Student: The surface this nanobody covers combines a helical face, a strand and neighboring loops of the archaeal DNA-directed RNA polymerase subunit Rpo6.

The target's sequence is: MHRTVVEKSKEGFEKPSKKISIGPPRLTKYEKARIVGARALQISMGAPILVKLPENIKDPVEIALYELEKGVLPITVRRKLPDGTYQDIPLKWLLEKSE

The starting binder is: QVQLVETGGGLVQPGGSLRLSCTASGFSFSSSEMNWVRQAPGKGLEWLSGISGDGSDTYYADSVKGRFTISRDNAKNTLYLQMNSLQPDDTAVYFCAKLDVIIVDPDGSYPDPDYWGQGTQVTVSS

This is the structural model for those sequences.
């Protein structure tokens, strides 16, 4: 490790997206579809809604998408490589505009 | 029976180009996110690139962005990786893969099967 403490303390933490070692630093289209599908099923079976909904959103898939966009889903995404190595990534790290 | 077969590897000089192909069978290729992963000598696996099932979204690791291009032809069940500006540290076995992504929430997990091929060797040397 060649990291000098003095230099590193001055630089701060600049590259949070580099914490992700498997896959891109955002949700893929496939991951989003999997999350929304799983959550929409839960909603259609009567699960409580985790956000206040606009009046025009009533379909379970639309509700799940809204919840995802609001960053309220308590979800971890596990990405695995073929050799069995994996990384557990909190969903909020994969949302491009996490609030 | 699921099968992924990579082809197109070989020996190339630094600065050269190669195009890898991966032919898929035994699963719904057109609905699957596909990926390229490589293993350099003596190292672990490195994820390189991914593409959505319909090809509309592509993803790249910083190490290959701008040099490699992923694409697919769903009519032929084939995945491609165009590799340009190759350097010696790109030497590796390259694998085509459908990677496992598990969605975990407090009520359980939602696994998905993964598949990968045998790999094709790429060697970049003068």
């Amino acid at each position: 490790m060649h990291r000098t403490v003095v230099e590193k303390s001055k630089e701060g933490f600049e590259k949070p997206s580099k914490k992700i070692s498997i896959g891109p630093p955002r949700l893929t289209k496939y991951e989003k579809a999997r999350i929304v599908g799983a959550r929409a099923l839960q909603i259609s079976m009567g699960a409580p809604i985790l956000v206040k909904l606009p009046e025009n959103i009533k379909d379970p898939v639309e509700i799940a998408l809204y919840e995802l966009e609001k960053g309220v889903l308590p979800i971890t995404v596990r990405r695995k490589l073929p050799d069995g190595t994996y990384q557990d990534i909190p969903l909020k790290w994969l949302l491009e505009k996490s609030e | 029976q699921v099968q992924l077969v990579e082809t197109g590897g070989g020996l190339v000089q630094p600065g050269g180009s190669l195009r890898l192909s991966c032919t898929a069978s035994g699963f719904s290729f057109s609905s699957s996110e596909m990926n390229w992963v490589r293993q350099a000598p003596g190292k672990g696996l490195e994820w390189l690139s991914g593409i959505s099932g319909d090809g509309s979204d592509t993803y790249y690791a910083d190490s290959v962005k701008g040099r490699f291009t992923i694409s697919r032809d769903n009519a032929k069940n084939t995945l491609y990786l165009q590799m340009n500006s190759l350097q010696p540290d790109d030497t590796a076995v390259y694998f085509c893969a459908k990677l496992d992504v598990i969605i975990v929430d407090p009520d359980g997990s939602y696994p998905d099967p993964d598949y990968w091929g045998q790999g094709t060797q790429v060697t970049v040397s003068s």

How do we judge a change?

Tutor: Each step is compared with the reference, the best design so far. All structures and shifts in binding here are a model's predictions rather than observations. Residues are numbered sequentially along each chain, not by an antibody scheme.

Student: What do E33Y in CDR1 and V101I in CDR3 do together?

Tutor: Computed binding goes down sharply. In the reference, binder Glu33 hydrogen-bonds to target Thr28 and rests against Tyr30, while binder Val101 touches target Glu31 and bonds through its backbone to Arg34. The variant cannot be placed reliably. Larger side chains may crowd the site, but neither change can be blamed alone.

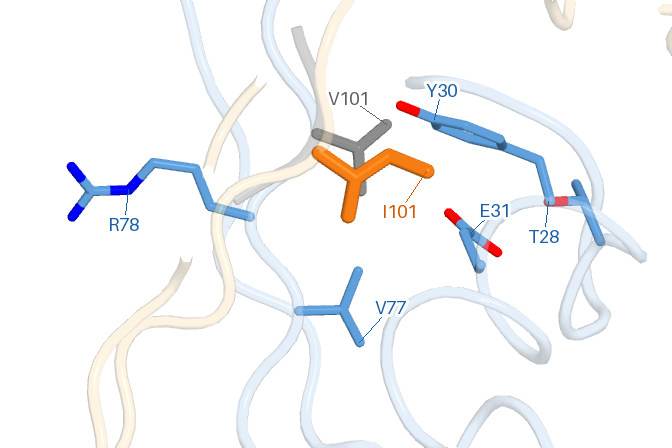
V101I is shown near target Thr28, Tyr30, Glu31, Val77 and Arg78, with the old side chain gray, the new one orange and the target's residues blue. Each close-up shows one of several predicted models, with close polar atoms joined by dashes; the discussion ignores those that don't recur across predictions.

Student: What about Y59V in CDR2?

Tutor: Predicted affinity falls steeply. Binder Tyr59 lies across target Pro24, Arg26 and Thr28 and hydrogen-bonds to the backbone of Lys29. With valine, no dependable binding arrangement emerges, plausibly because it has neither the ring's reach nor its hydroxyl.

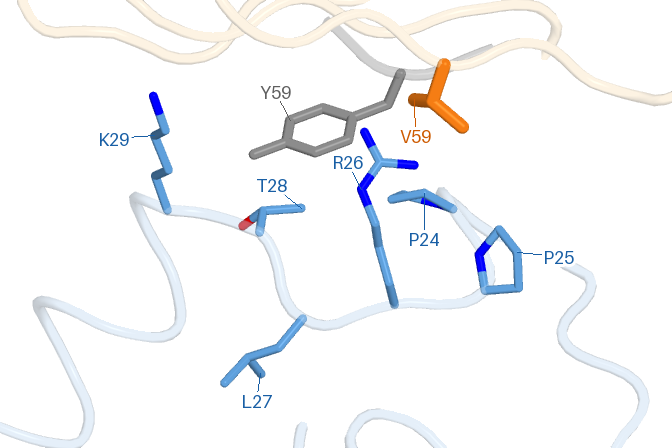
Y59V is shown beside the target stretch from Pro24 to Lys29.

Student: How does D105T in CDR3 fare?

Tutor: It brings a large predicted gain and becomes the reference. Threonine keeps the aspartate's hydrogen bond to target Gln42 and adds packing against Ile75. Binder Pro111 also gains a backbone hydrogen bond to target Arg34. A hydroxyl paired with a methyl group seems to suit this partly polar, partly hydrophobic spot.

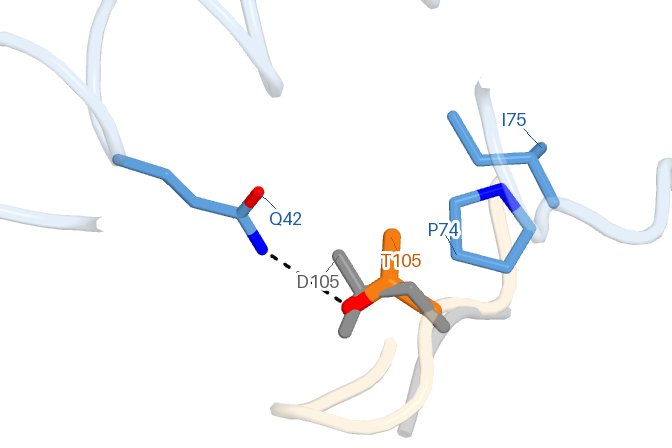
D105T is shown with target Gln42, Pro74 and Ile75.

Student: And I103V, in the same loop?

Tutor: It is predicted to bind worse, so isoleucine stays. Both side chains sit against target Arg34, Ile35 and Ile75. Valine is one carbon smaller and probably fills that space less completely.

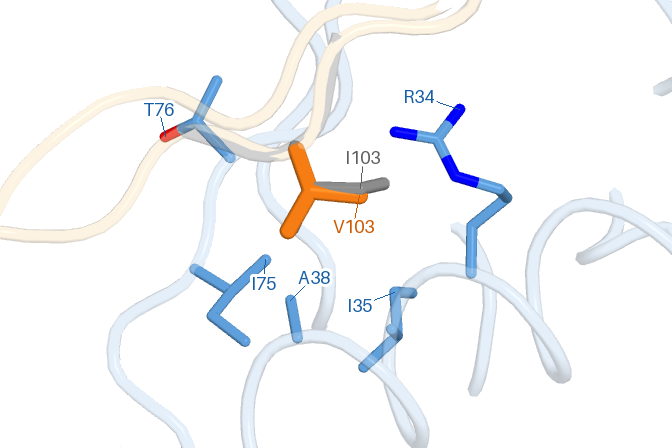
I103V is shown among target Arg34, Ile35, Ala38, Ile75 and Thr76.

Student: What happens with A97D, at the base of CDR3?

Tutor: The predicted loss is large. Alanine only grazes target Pro82, whereas aspartate presses against it, and binder Leu99 trades target Leu81 and Pro82 for Arg79. New polar links, from binder Asp57 to target Lys29 and binder Lys98 to target Tyr30, do not compensate. Burying a charge beside this hydrophobic patch is probably costly.

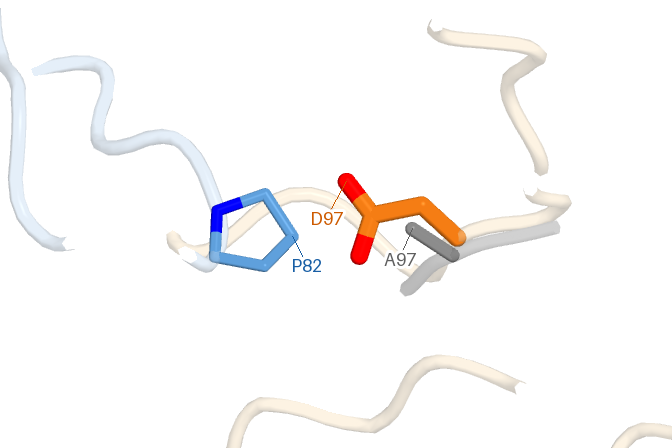
A97D is shown next to target Pro82.

Student: What does I102Y in CDR3 do?

Tutor: By the model, it is much less likely to bind. Tyrosine keeps isoleucine's backbone pairing and packing with target Arg78, but neighboring binder Ile103 loses touch with target Ile75. The bulky ring may nudge the loop out of place.

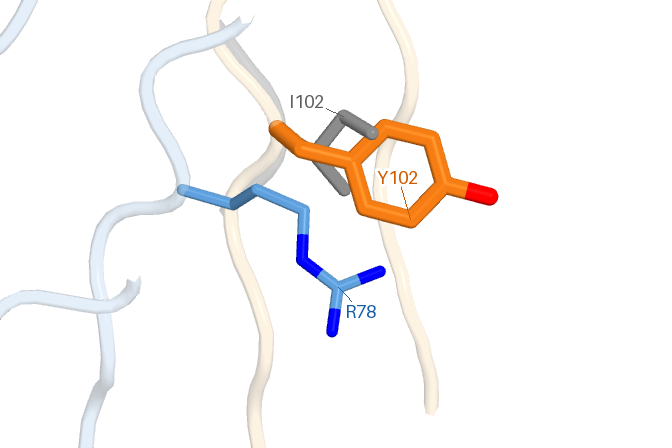
I102Y is shown against target Arg78.

Student: Further along CDR3, what about Y110D?

Tutor: Computed binding goes far down. Binder Tyr110 rests on target Ala38 and hydrogen-bonds to Gln42. Aspartate gives up both, though it keeps the backbone bond to target Arg34 and adds a salt bridge there. Binder Ile103 also shifts from target Ile75 to Val77. A charge pair apparently cannot replace the ring's fit along the helix.

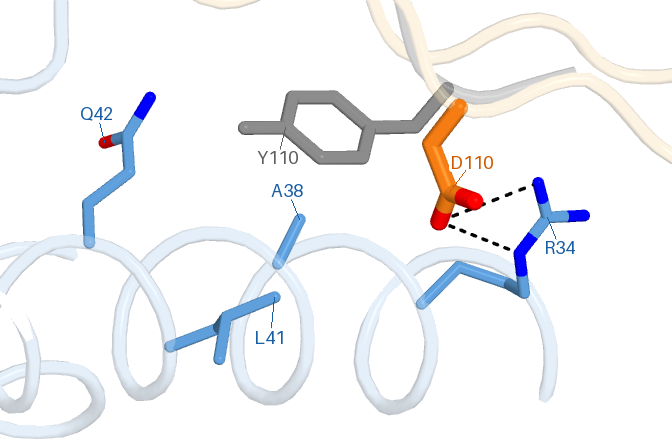
Y110D is shown with target Arg34, Ala38, Leu41 and Gln42.

Student: How does the step combining L99Q and P106M in CDR3 turn out?

Tutor: Predicted affinity falls a long way. In the reference, binder Leu99 nestles against target Leu81 and Pro82, and binder Pro106 against target Pro74. The variant's placement is too uncertain to read contacts from. Glutamine makes a hydrophobic contact polar and methionine removes proline's rigidity, so either or both could be responsible.

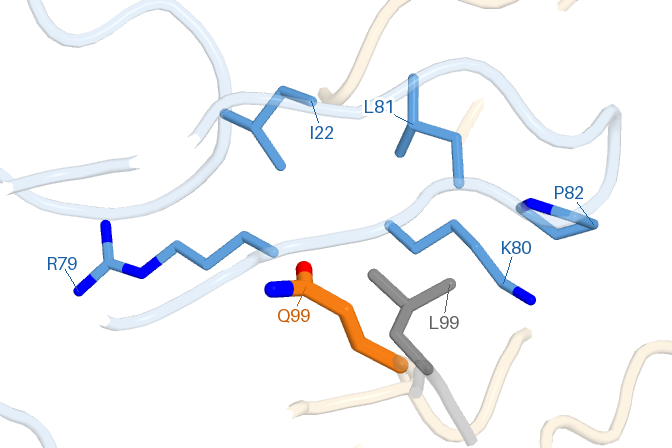
L99Q is shown near target Ile22 and Arg79 through Pro82.

Student: Back in CDR1, what does E33I do?

Tutor: It is predicted to bind far worse. Isoleucine still touches target Thr28 and Tyr30 but cannot make glutamate's hydrogen bond to Thr28. That suggests a well-placed polar group matters here. The reference still carries only D105T.

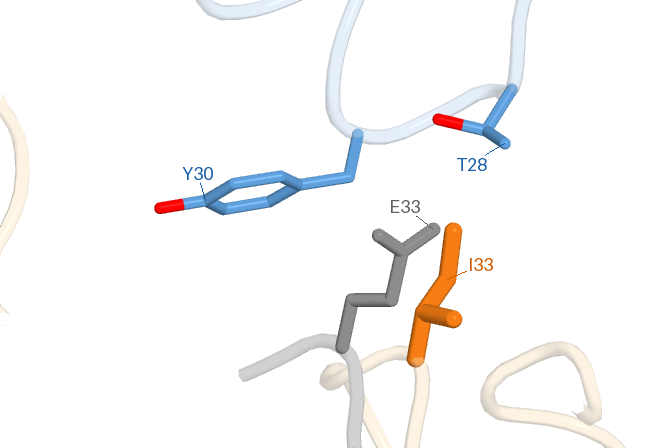
E33I is shown with target Thr28 and Tyr30.

Student: What about D107Y in CDR3?

Tutor: Predicted affinity rises, and this change joins the reference. Aspartate hardly reaches target Gln42, while tyrosine lies against both Gln42 and Ala47. The ring probably helps by covering surface that the short, charged side chain leaves open.

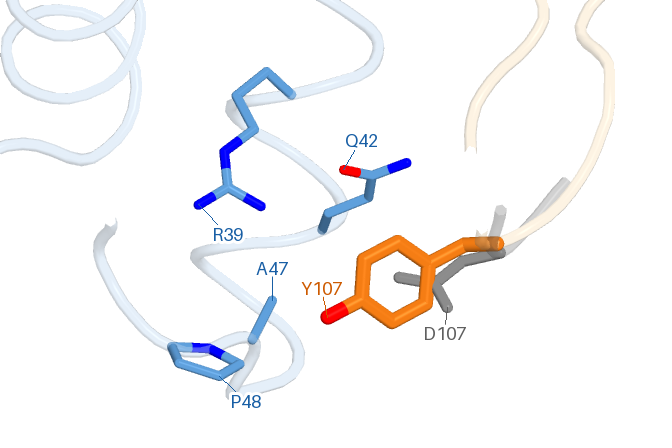
D107Y is shown near target Arg39, Gln42, Ala47 and Pro48.

Student: And D114Q, near the end of CDR3?

Tutor: Computed binding is about the same, so the reference stands. Aspartate brushes target Pro82, and glutamine only skims Lys80, Leu81 and Pro82. Binder Asp112 picks up packing against target Tyr30 without evident benefit. This position looks peripheral.

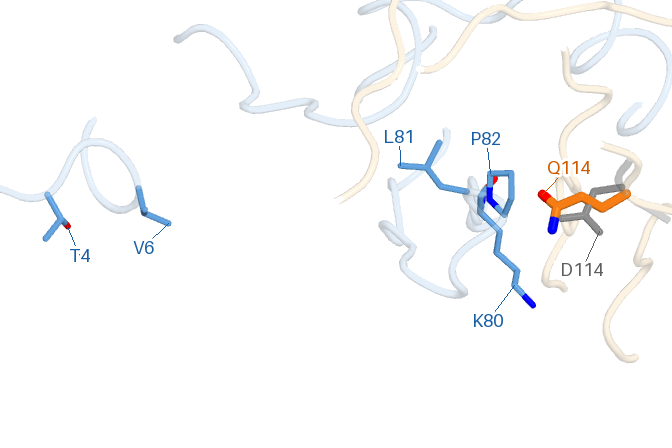
D114Q is shown with target Thr4, Val6, Lys80, Leu81 and Pro82.

Student: What does Y110R do in CDR3?

Tutor: It gives a large predicted loss. The backbone bond to target Arg34 survives, but tyrosine's contacts with target Ala38 and Gln42 disappear. Since both a negative and a positive replacement do poorly, losing the ring and its hydroxyl is the likelier common cause.

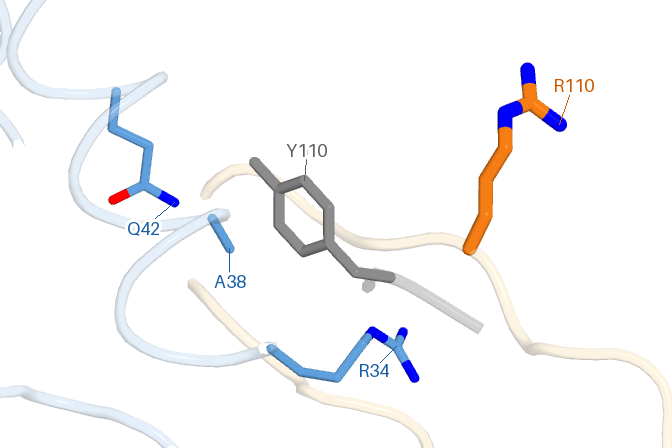
Y110R is shown beside target Arg34, Ala38 and Gln42.

Student: How about S56N in CDR2?

Tutor: Predicted affinity holds roughly steady, and serine stays. Its hydrogen bond to target Lys29 gives way to a glancing contact from asparagine, while binder Asp57 forms a salt bridge with that lysine. One interaction may offset the other.

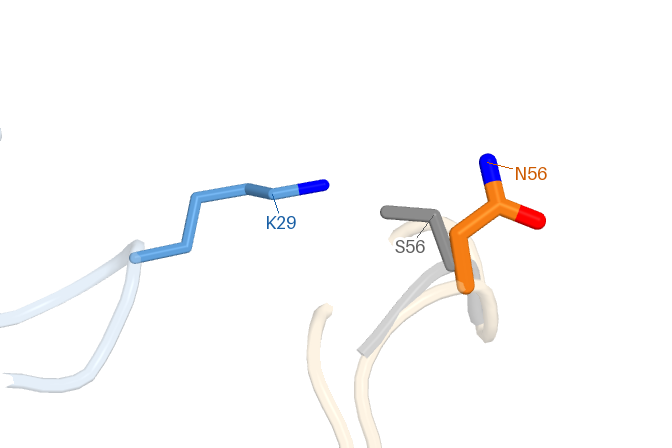
S56N is shown next to target Lys29.

Student: What comes of D57W in CDR2 with D100E in CDR3?

Tutor: There is no clear predicted gain or loss, and neither is kept. Binder Asp57 scarcely meets target Lys29, whereas tryptophan leans on Arg26 and Lys29. Binder Glu100 retains aspartate's backbone pairing and packing with target Lys80 and adds a salt bridge. The added contacts do not explain the flat result.

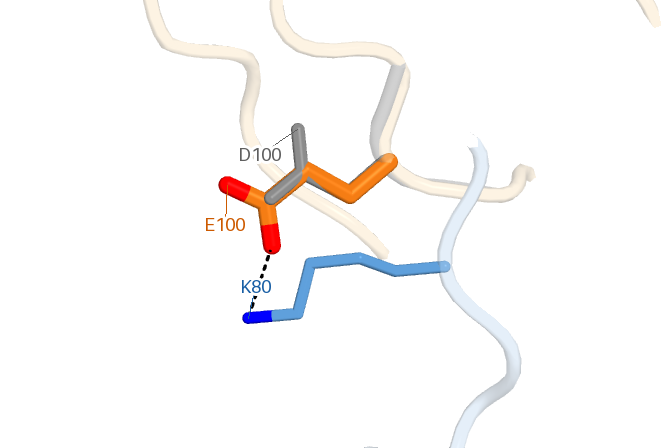
D100E is shown with target Lys80.

Student: And D100M with I102V, both in CDR3?

Tutor: Computed binding goes up, and both enter the reference. Like the residues they replace, binder Met100 and Val102 pair backbones with and pack against target Lys80 and Arg78, respectively. Binder Asp112 gains packing against target Tyr30, but that also appears in neutral steps. The contacts leave this gain unexplained, and neither change can take the credit alone.

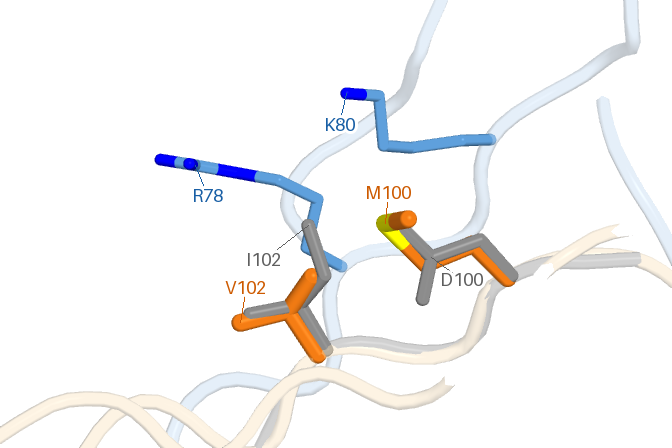
I102V and D100M are shown alongside target Arg78 and Lys80.

Student: What about D54N in CDR2 with D112G in CDR3?

Tutor: By the model, it is about as likely to bind, so the reference stays. Binder Asp54's salt bridge to target Lys29 goes, as does binder Ser52's packing there. Binder Asp112 loses its hydrogen bond to target Tyr30, its salt bridge to Arg34 and its packing against both. The replacements make only faint contact. A new salt bridge from binder Asp57 to target Lys29 may partly compensate.

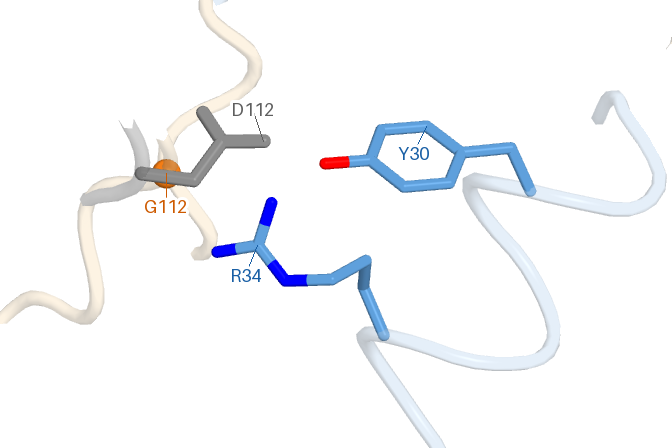
D112G is shown with target Tyr30 and Arg34.

Student: What does D112G do alone?

Tutor: Predicted affinity is essentially unchanged, and glycine is not kept. The aspartate's links to target Tyr30 and Arg34 again dwindle to a light touch on Arg34. Target Lys29 gains the bridge to binder Asp57 but loses binder Ser52's packing and Tyr59's hydrogen bond. Binder Asp112 seems to contribute less than its contacts suggest, perhaps because water can satisfy those polar groups nearly as well.

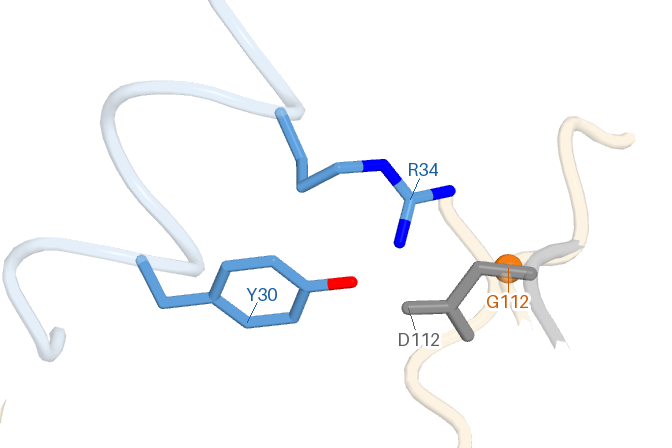
D112G is shown near target Tyr30 and Arg34.

Student: Which design comes out best overall?

Tutor: The one carrying D100M, I102V, D105T and D107Y, which is predicted to bind far better than the start and has a confidently modelled interface.

Its sequence is: QVQLVETGGGLVQPGGSLRLSCTASGFSFSSSEMNWVRQAPGKGLEWLSGISGDGSDTYYADSVKGRFTISRDNAKNTLYLQMNSLQPDDTAVYFCAKLMVVIVTPYGSYPDPDYWGQGTQVTVSS

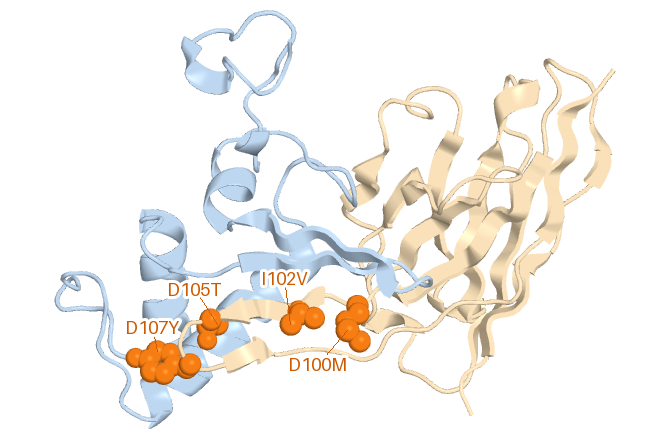
The whole final complex is shown with the target pale blue, the binder pale orange and the side chains that differ from the start as orange spheres.

Student: So what does this target want from a binder?

Tutor: The predictions favor a CDR3 that pairs its backbone with the target's strand while covering the neighboring helix. Binder Met100, Val102 and Val104 run along target Lys80, Arg78 and Thr76, with Met100 and Val102 supported only as a pair. Toward the helix, the favored binder residues are a full-sized hydrophobic Ile103, a small Thr105 that both hydrogen-bonds and packs, and aromatic Tyr107 and Tyr110. Outside CDR3, polar Glu33 and aromatic Tyr59 on the binder appear to anchor the region around target Thr28, while binder Leu99 and framework Leu45 cover target Leu81 and Pro82.

The predictions argue against aspartate at binder position 97, a bulky ring at 102, shortening Ile103, replacing Tyr110 with a charged residue, or swapping Glu33 or Tyr59 for branched hydrophobic side chains. Binder positions 54, 56, 57, 112 and 114 tolerate the changes tried, some only in combination. Although this surface is rich in lysine and arginine, computed binding appears to depend more on close packing and well-placed hydrogen bonds than on extra salt bridges.